# Fitting an antibody to heat shock protein 15

Let us begin with a phenylalanine. It sat in a loop of our target, heat shock protein 15, with a proline beside it and several acidic residues in the same site. The binder was an antibody Fv.

Here is the target: MRIDKYLWCVRYYKTRNIATEACKKGHIRINGEAAKASKEVFPQDKIQIRKDQITYEIVVNDLPESRVGAKLVDLYRTDNTPPEAFEQAQAQQQAQEYYRKKGEGRPTKKDRRELEQFLENE

And here is the starting design: VH: QVQLVQSGAEVKKPGASVKVSCKASGYTSKSSPINWMRQAPGQGLEWMGWIYVYSSRTTYADKFQGRVTFTLDTSISTAYMELSRLRSDDTAVYYCARKKRPPTAFHYWGQGTLVTVSS VL: DVVMTQSPLSLPVTLGQPASISCRSSQSVQLSNGFNLLHWYLQKPGQSPQLLIYLADNLASGVPDRFSGSGSGTDFTLKISRVEAEDVGVYYCMQTLQYPYTFGQGTKLEIK

In silico complex, binder last:
């Protein structure tokens, strides 16, 4: 799967075009190398995402087929962004928003039903 | 229906190589790789690695690194596992398998291919 | 490597009675969101493995509801509420959190 699609699927960008532009600006690295939007990603790849003056660090767990719900993102990536990536009042606000999304809680019964429907559909 | 059909049983001498085929039919996700497992007689299952159909990108379990090669022929929807420098302890049933959809587990399995390495 | 340890290794069961199989991992197989990358397979005699349960507690399509999975982190259980003759075979747990993917050594279920 292309890196621009992957980043959109796991919700780092609102649209795929925004993810493509981030790649063109050199904001995305795969395993330490700047990535073109068309570069493929695979499980265990390490991705750095420079966004809003914060460098996010993630590892690919698996490849989604489409954009996933916020509560399901952790199935497809592990977030290893160190806390010190968030600094000053501006970064503190961004960190609060970031940790709120990441910690939206454990999957509910509804989340599990949605996951089952998504995973069992062909 | 999704089906994985493997090549027939093989008998090899130590030091030889074997190439097992796995033909996929029916709908299959391009986001799901073909995985290879083996099972020695009377033993448990062992994961060997995977190959992504679209990109041919591979990952091998460390135990098999340097002896195993996964390849693809997309024109006939067939994956191959080649194991070289065979030893008697490579005698096993070899399986290909796929996930129905990431991040699930292996819903689809080939029927298995017995490879016997006789000393 | 994540070592998967099953118990018991041999499970003789009277037809119609419940059965329970334990799987323990040497490391947590749980994601930060609480999902467990732990799966159960049945290998019937002379057959390929078949998926029973994925992500610890989700029944695969076509699997009877007498099968259930539970547990989290490092300790997992497969239960059969009423064993039938078709349940005979070897049960395997498998983790997919880390490479290499690893299986338990198997639990052979037999009818007494």
């Amino acid at each position: 799967m292309r890196i621009d699609k992957y980043l959109w699927c796991v919700r780092y960008y609102k649209t795929r075009n925004i993810a493509t532009e981030a790649c063109k600006k050199g904001h995305i690295r795969i395993n330490g190398e700047a990535a073109k939007a068309s570069k493929e990603v695979f499980p265990q790849d390490k991705i750095q995402i420079r966004k809003d003056q914060i460098t996010y660090e993630i590892v690919v767990n698996d490849l989604p087929e489409s954009r996933v719900g916020a509560k399901l993102v952790d199935l497809y990536r592990t977030d290893n962004t160190p806390p010190e990536a968030f600094e000053q009042a501006q970064a503190q606000q961004q960190a609060q928003e970031y940790y709120r999304k990441k910690g939206e809680g454990r999957p509910t019964k509804k989340d599990r039903r949605e996951l089952e429907q998504f995973l069992e559909n062909e | 229906q999704v089906q994985l059909v493997q090549s027939g049983a093989e008998v090899k001498k130590p030091g030889a190589s074997v190439k097992v085929s796995c033909k996929a039919s029916g709908y299959t996700s391009k986001s799901s790789p073909i995985n290879w497992m083996r099972q020695a007689p009377g033993q448990g299952l062992e994961w060997m690695g995977w190959i992504y159909v679209y990109s041919s990108r591979t990952t091998y379990a460390d135990k098999f690194q340097g002896r195993v090669t996964f390849t693809l022929d997309t024109s006939i929807s067939t994956a191959y596992m080649e194991l070289s420098r065979l030893r008697s302890d490579d005698t096993a049933v070899y399986y290909c398998a796929r996930k129905k959809r990431p991040p699930t587990a292996f819903h689809y399995w080939g029927q298995g291919t017995l490879v016997t390495v006789s000393s | 490597d994540v070592v998967m340890t099953q118990s018991p290794l041999s499970l003789p069961v009277t037809l119609g009675q419940p059965a329970s199989i334990s799987c323990r991992s040497s490391q947590s197989v749980q994601l930060s969101n609480g999902f467990n990358l732990l799966h159960w397979y049945l290998q019937k005699p002379g057959q390929s493995p078949q998926l029973l349960i994925y992500l610890a507690d989700n029944l695969a399509s076509g699997v009877p509801d007498r099968f259930s999975g539970s547990g989290s982190g490092t300790d997992f259980t497969l239960k059969i509420s009423r064993v039938e003759a078709e349940d005979v075979g070897v049960y395997y747990c498998m983790q997919t959190l880390q490479y290499p993917y690893t299986f338990g050594q198997g639990t052979k279920l037999e009818i007494k």

All structures and binding outcomes were computational estimates, and none was measured. Binder positions carry H: for the heavy chain or L: for the light chain, while target residues have no prefix. Numbering runs sequentially along each chain, not by an antibody scheme.

In the starting model, H:Y52, H:S55 and H:R57 gathered around that phenylalanine, F42. H:K99 and H:R101 formed salt bridges with D62 and E65, while H:P103 and L:F35 rested against L75 in a target helix. In each round, a script mutated the best design so far.

## 1. A tyrosine in CDR-L3

Taken on its own, Y to H at position L:99 appeared to disfavor predicted binding. The tyrosine had leaned on Q44, in a target strand, whereas the histidine variant could not be placed reliably. Perhaps the smaller, more polar ring covered the glutamine less well. The starting design stayed.

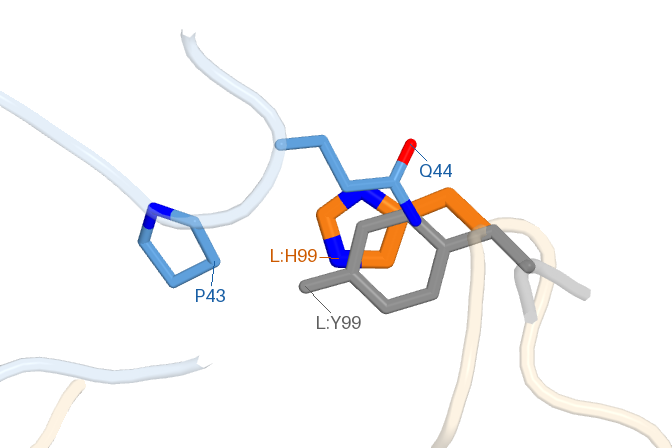
Y to H at position L:99 near P43 and Q44, with the old side chain in gray, the new one in orange and target residues in blue. Here and below, any dashes link polar atoms that lie close in one sampled model; the text counts only contacts that most of the models share.

## 2. Mutations on both chains

Upon mutation of S to N at position H:29, R to L at H:57, Y to N at L:54 and L to Y at L:55, the complex was predicted to form far less readily. H:S29 had hydrogen-bonded to E65 and H:R57 had lain against F42, while neither light-chain residue had a steady partner. With no trustworthy model of the variant, we cannot assign the blame. All four were discarded.

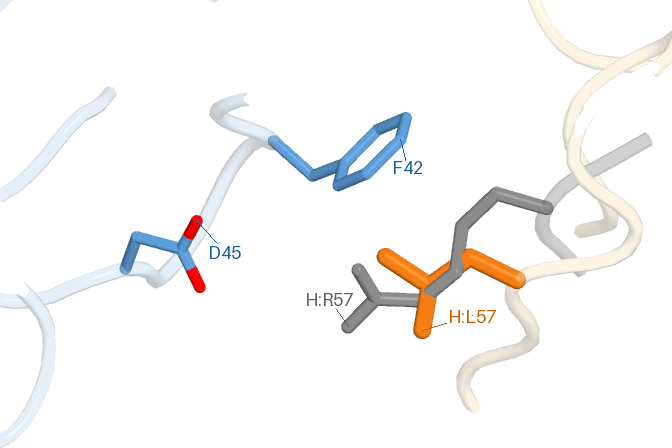
R to L at position H:57, with F42 and D45.

## 3. An aspartate in CDR-L2

For the variant with D to S at position L:57, predicted affinity stayed about level with the starting design. Neither residue held a steady contact, which probably explains why removing the charge mattered little in this setting. The aspartate remained.

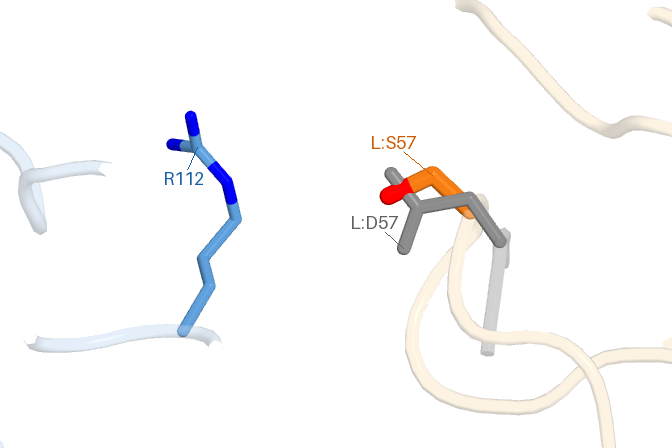
D to S at position L:57, with R112.

## 4. The first CDR of each chain

If S to Y at position H:31 and L to M at L:37 were applied, binding was expected to go up sharply. The serine had only grazed L63, P64 and E65, but the tyrosine settled against M1, L63 and E65. H:Y54 also gained a hydrogen bond to the backbone of M1.

Position L:37 had no steady contact before or after. A large ring filling space beside these target loops is therefore the likelier explanation, although it was never tested alone. Both mutations entered the best design so far.

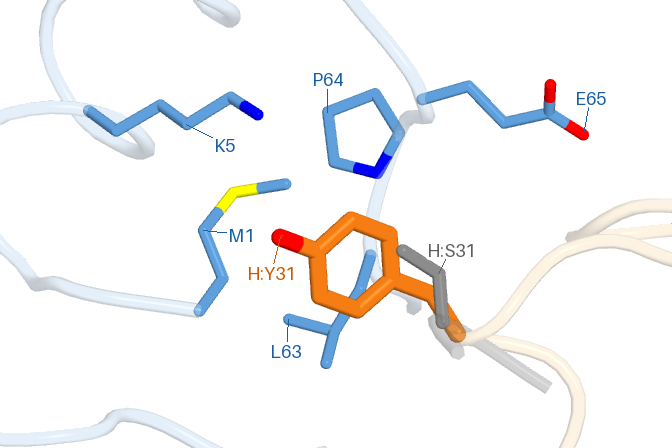
S to Y at position H:31, with M1, K5, L63, P64 and E65.

## 5. A tyrosine in CDR-H2

Within the binder, Y to S at position H:54 decreased predicted affinity. The hydrogen bond to the M1 backbone disappeared, and serine merely brushed E40. Notice that both side chains carry a hydroxyl, so what serine presumably lacked was reach. The tyrosine was retained.

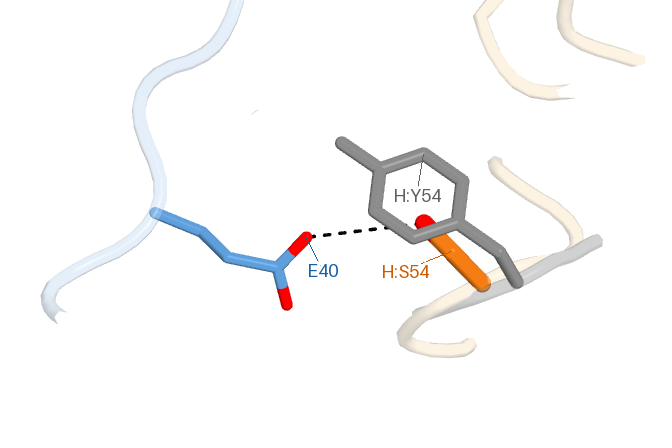
Y to S at position H:54 near E40, with the old binder laid onto the new pose.

## 6. Positions in CDR-H1, CDR-H2 and CDR-L3

Taken together, I to V at position H:34, S to G at H:56, L to K at L:97 and Y to R at L:101 appeared to disfavor predicted binding strongly. None of these positions touched the target consistently in either design, so contacts do not explain the result. Loop shape or chain pairing may have suffered. The set was dropped.

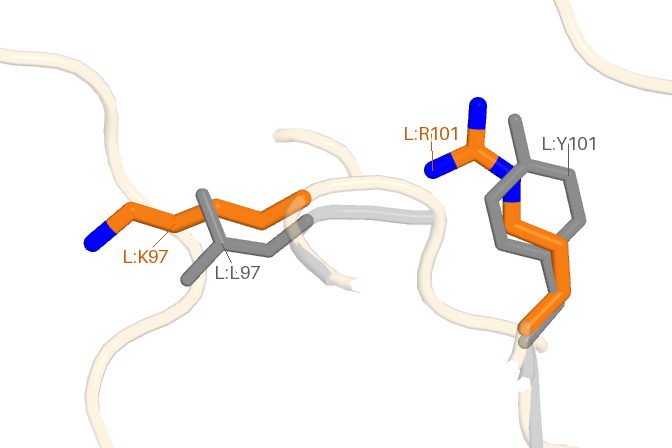
L to K at position L:97 and Y to R at L:101, with the old binder laid onto the new pose and no target residue close enough to draw.

## 7. A ring and a charge

Upon mutation of Y to V at position H:52 and K to E at H:99, the modelled complex formed far less readily. H:Y52 had spanned F42, P43 and L63, and H:K99 had paired with D62. The variant found no dependable placement.

Valine offers much less surface than tyrosine, and glutamate would tend to repel an aspartate. Either could account for the loss, and neither was kept.

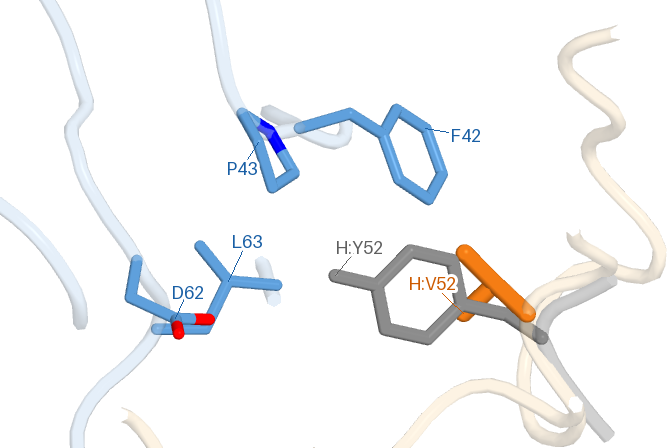
Y to V at position H:52, with F42, P43, D62 and L63, the variant laid onto the earlier design's pose.

## 8. Threonines and an aspartate

For the variant with P to T at position H:103, L to D at L:31, F to T at L:35 and Y to T at L:99, predicted affinity fell steeply. H:P103 had nestled against D62, L75 and Y76, L:F35 against D74 and L75, and L:Y99 against Q44. L:L31 had only skimmed N61 and T78.

The new arrangement was too uncertain to read, but small polar groups plausibly made poor partners for the helix's leucine and tyrosine. The round 4 design stood.

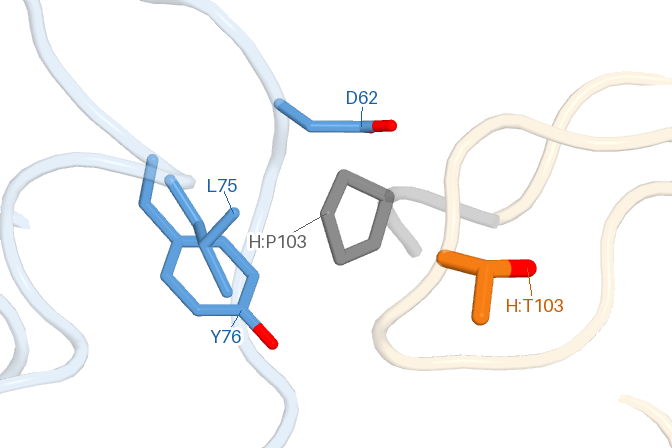
P to T at position H:103, with D62, L75 and Y76, the variant laid onto the earlier design's pose.

## 9. An asparagine in CDR-L1

If N to K at position L:33 was applied, binding was expected to go up. Both residues lay against D74. The asparagine had hydrogen-bonded to the backbone of D74, whereas the lysine bonded to D74 through its own backbone. A positive charge may have suited this acidic neighbor, although no salt bridge appeared. The lysine joined the best design so far.

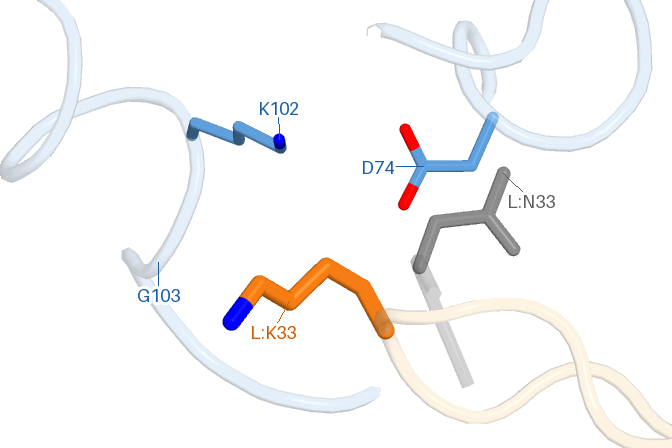
N to K at position L:33, with D74, K102 and G103, the old binder laid onto the new pose.

## 10. Position H:54 in a new background

Within this updated binder, Y to S at position H:54 again decreased predicted affinity. Tyrosine had hydrogen-bonded to E40 and the M1 backbone, while serine hardly reached E40. Across the interface, L:S32 and L:K33 also lost their hydrogen bonds to D74. The repeat strengthened the case for a long side chain here, and tyrosine stayed.

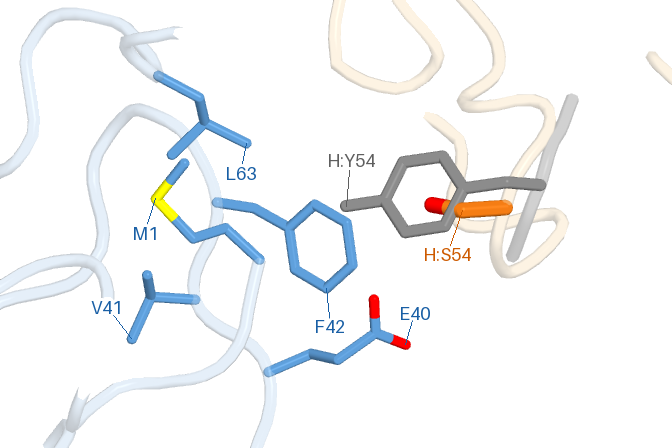
Y to S at position H:54, with M1, E40, V41, F42 and L63.

## 11. Across the heavy-chain loops

Taken together, Y to D at position H:31, Y to S at H:54, R to K at H:101 and P to S at H:102 appeared to disfavor predicted binding. H:D31 still met M1 and L63 and bonded to the M1 backbone, but H:S54 lost the tyrosine's hydrogen bonds. Position H:101 only grazed E65 either way.

H:S102 rested on Y76, without the proline's contact with D62 or its backbone bond to Y76. The bond from H:S29 to E65 went too. Since H:S54 had already been unfavorable alone, we learned little about its companions. None was carried forward.

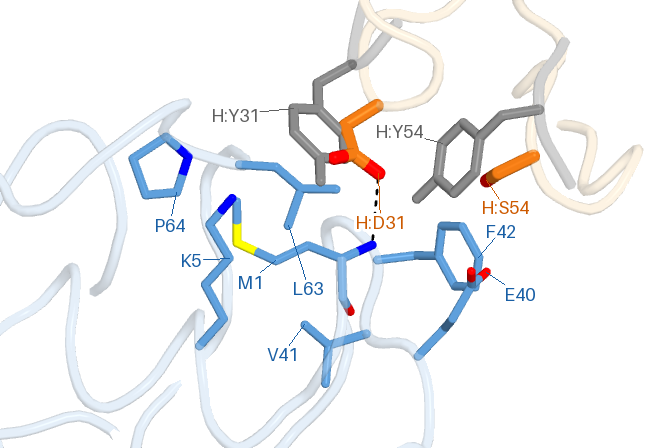
Y to D at position H:31 and Y to S at H:54, with M1, K5, E40, V41, F42, L63 and P64.

## 12. Alanines, a lysine and an aspartate

Upon mutation of S to A at position H:55, R to K at H:57, P to A at H:102 and Q to D at L:98, the complex was predicted to form more readily. H:A55 and H:K57 stayed against F42, though the arginine's salt bridge to D45 was gone. Position L:98 remained without a steady partner, and L:K33 let go of D74.

H:A102 left D62 and Y76 for L119, in a helix near the target's C terminus. H:K100 engaged neighboring E120, and H:Y54 gained contact with F42. Removing the proline may have freed CDR-H3 to meet that helix, but serine there had shown no such contact, and no mutation was isolated. All four entered the best design so far.

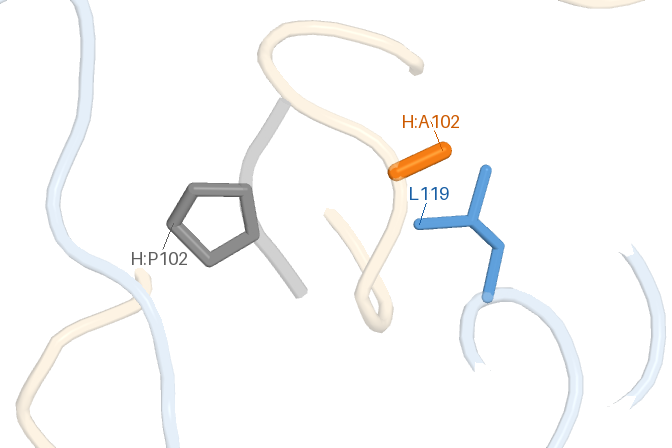
P to A at position H:102 beside L119, with the old binder laid onto the new pose.

## 13. Isoleucines, a tryptophan and a threonine

For the variant with S to I at position H:29, K to I at H:100, Y to W at L:54 and D to T at L:57, predicted affinity fell. H:I29 touched E65 but lacked the serine's hydrogen bond.

H:K100 had formed a salt bridge with E120, and framework residue L:Y54 had hydrogen-bonded to E120 while covering L119. L:D57, unpartnered in round 3, had by now paired with R106 and R112. None of their replacements held a steady contact. Lost polar pairings were the likely cost, and the set was rejected.

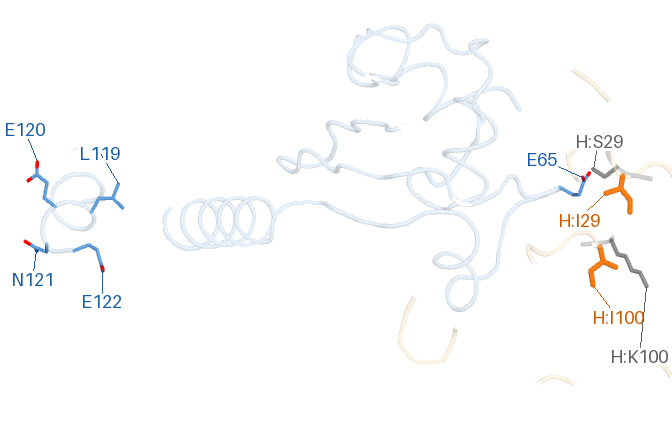
K to I at position H:100 and S to I at H:29, with E65, L119, E120, N121 and E122.

## 14. A light-chain pair

If S to R at position L:61 and Y to Q at L:99 were applied, binding was expected to go down sharply. L:R61 kept the backbone hydrogen bond to E120 and added packing there, while L:Q99 traded packing on Q44 for a hydrogen bond.

Those local changes hardly explain so large a drop. Elsewhere, though, L:S32 lost hold of D74, and H:R101 lost its bond to the N121 backbone. Round 1 makes the missing tyrosine a reasonable suspect. Neither mutation was kept.

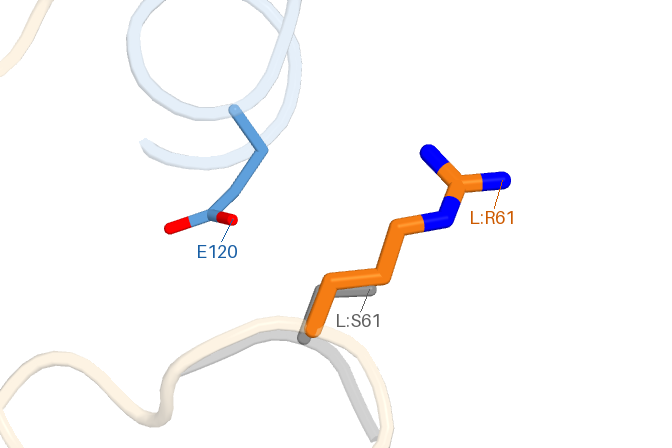
S to R at position L:61, with E120.

## 15. A heavy-chain pair

Within the binder, Y to M at position H:31 and K to V at H:57 decreased predicted affinity. Methionine kept the contacts with M1 and L63 and added E65, and valine still met F42. Elsewhere, H:H107 gained E120 and L:F35 gained P107, while L:K33 lost G105.

The contacts offer no clear explanation. A flexible methionine or a short valine may simply have fitted less well. The round 12 design stood.

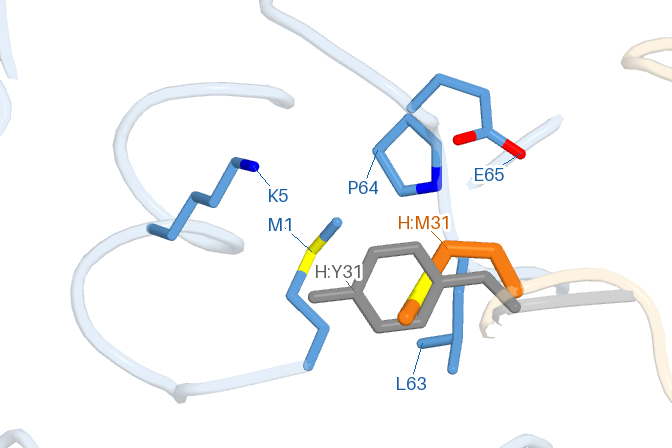
Y to M at position H:31, with M1, K5, L63, P64 and E65.

## 16. A lysine and an aspartate

Taken together, K to R at position H:99 and D to Q at L:57 appeared to disfavor predicted binding. Arginine preserved the salt bridge to D62, but neutral glutamine lost those to R106 and R112. That missing charge is a plausible cause. We cannot clear the bulkier arginine, however, because heavy-chain contacts also shifted, with H:Y52 leaving F42 and bonding to D62. Both mutations were set aside.

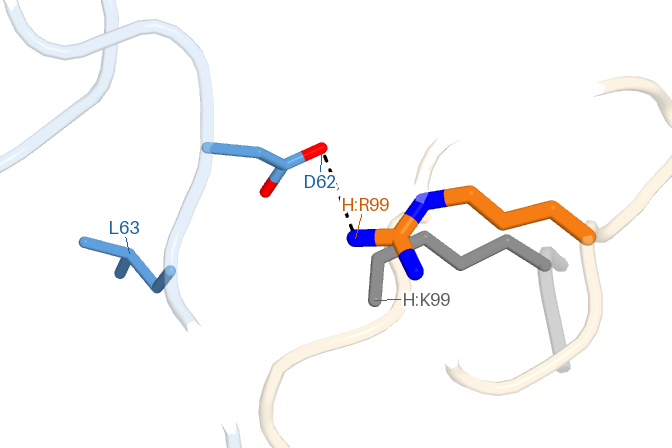
K to R at position H:99, with D62 and L63.

## What this target wanted

The best design overall came from round 12, and it was predicted to bind far better than the start, with a confidently modelled interface. It carried H:Y31 and L:M37 from round 4, L:K33 from round 9, and H:A55, H:K57, H:A102 and L:D98 from round 12.

Here is its sequence: VH: QVQLVQSGAEVKKPGASVKVSCKASGYTSKYSPINWMRQAPGQGLEWMGWIYVYASKTTYADKFQGRVTFTLDTSISTAYMELSRLRSDDTAVYYCARKKRAPTAFHYWGQGTLVTVSS VL: DVVMTQSPLSLPVTLGQPASISCRSSQSVQLSKGFNMLHWYLQKPGQSPQLLIYLADNLASGVPDRFSGSGSGTDFTLKISRVEAEDVGVYYCMQTLDYPYTFGQGTKLEIK

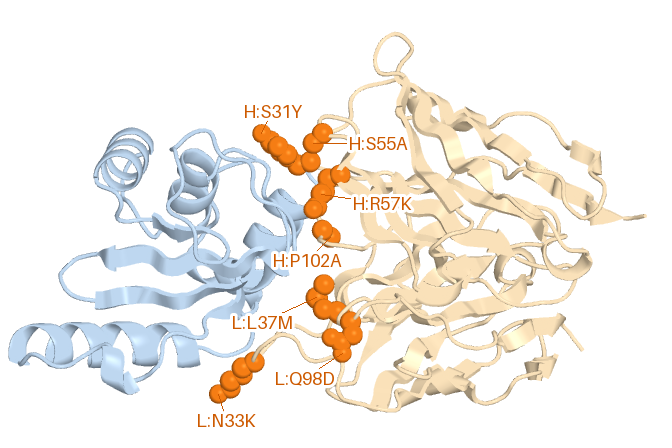
The whole final complex, with the target in pale blue, the binder in pale orange and the side chains that differ from the start as orange spheres.

So what should we take away? The predictions favored aromatic cover for the target's loops, with H:Y31 on M1 and L63, H:Y52 across F42, P43 and L63, and H:Y54 reaching the M1 backbone. L:Y99 covered Q44, while H:P103 and L:F35 supplied nonpolar surface for L75. Single mutations supported tyrosine at H:54 and L:99 and lysine at L:33. The other preferences rested on grouped mutations and modelled contacts.

Around that packing, the predictions favored complementary charges: positive at H:99 for D62, positive at H:100 for E120, and negative at L:57 once R106 and R112 were engaged. The best design also placed hydroxyls at H:29 and L:54 for E65 and E120, and a small alanine at H:102 against L119.

They argued against shrinking the interface rings, removing or reversing the paired charges at H:99, H:100 and L:57, and assuming that a residue without target contacts was free to change.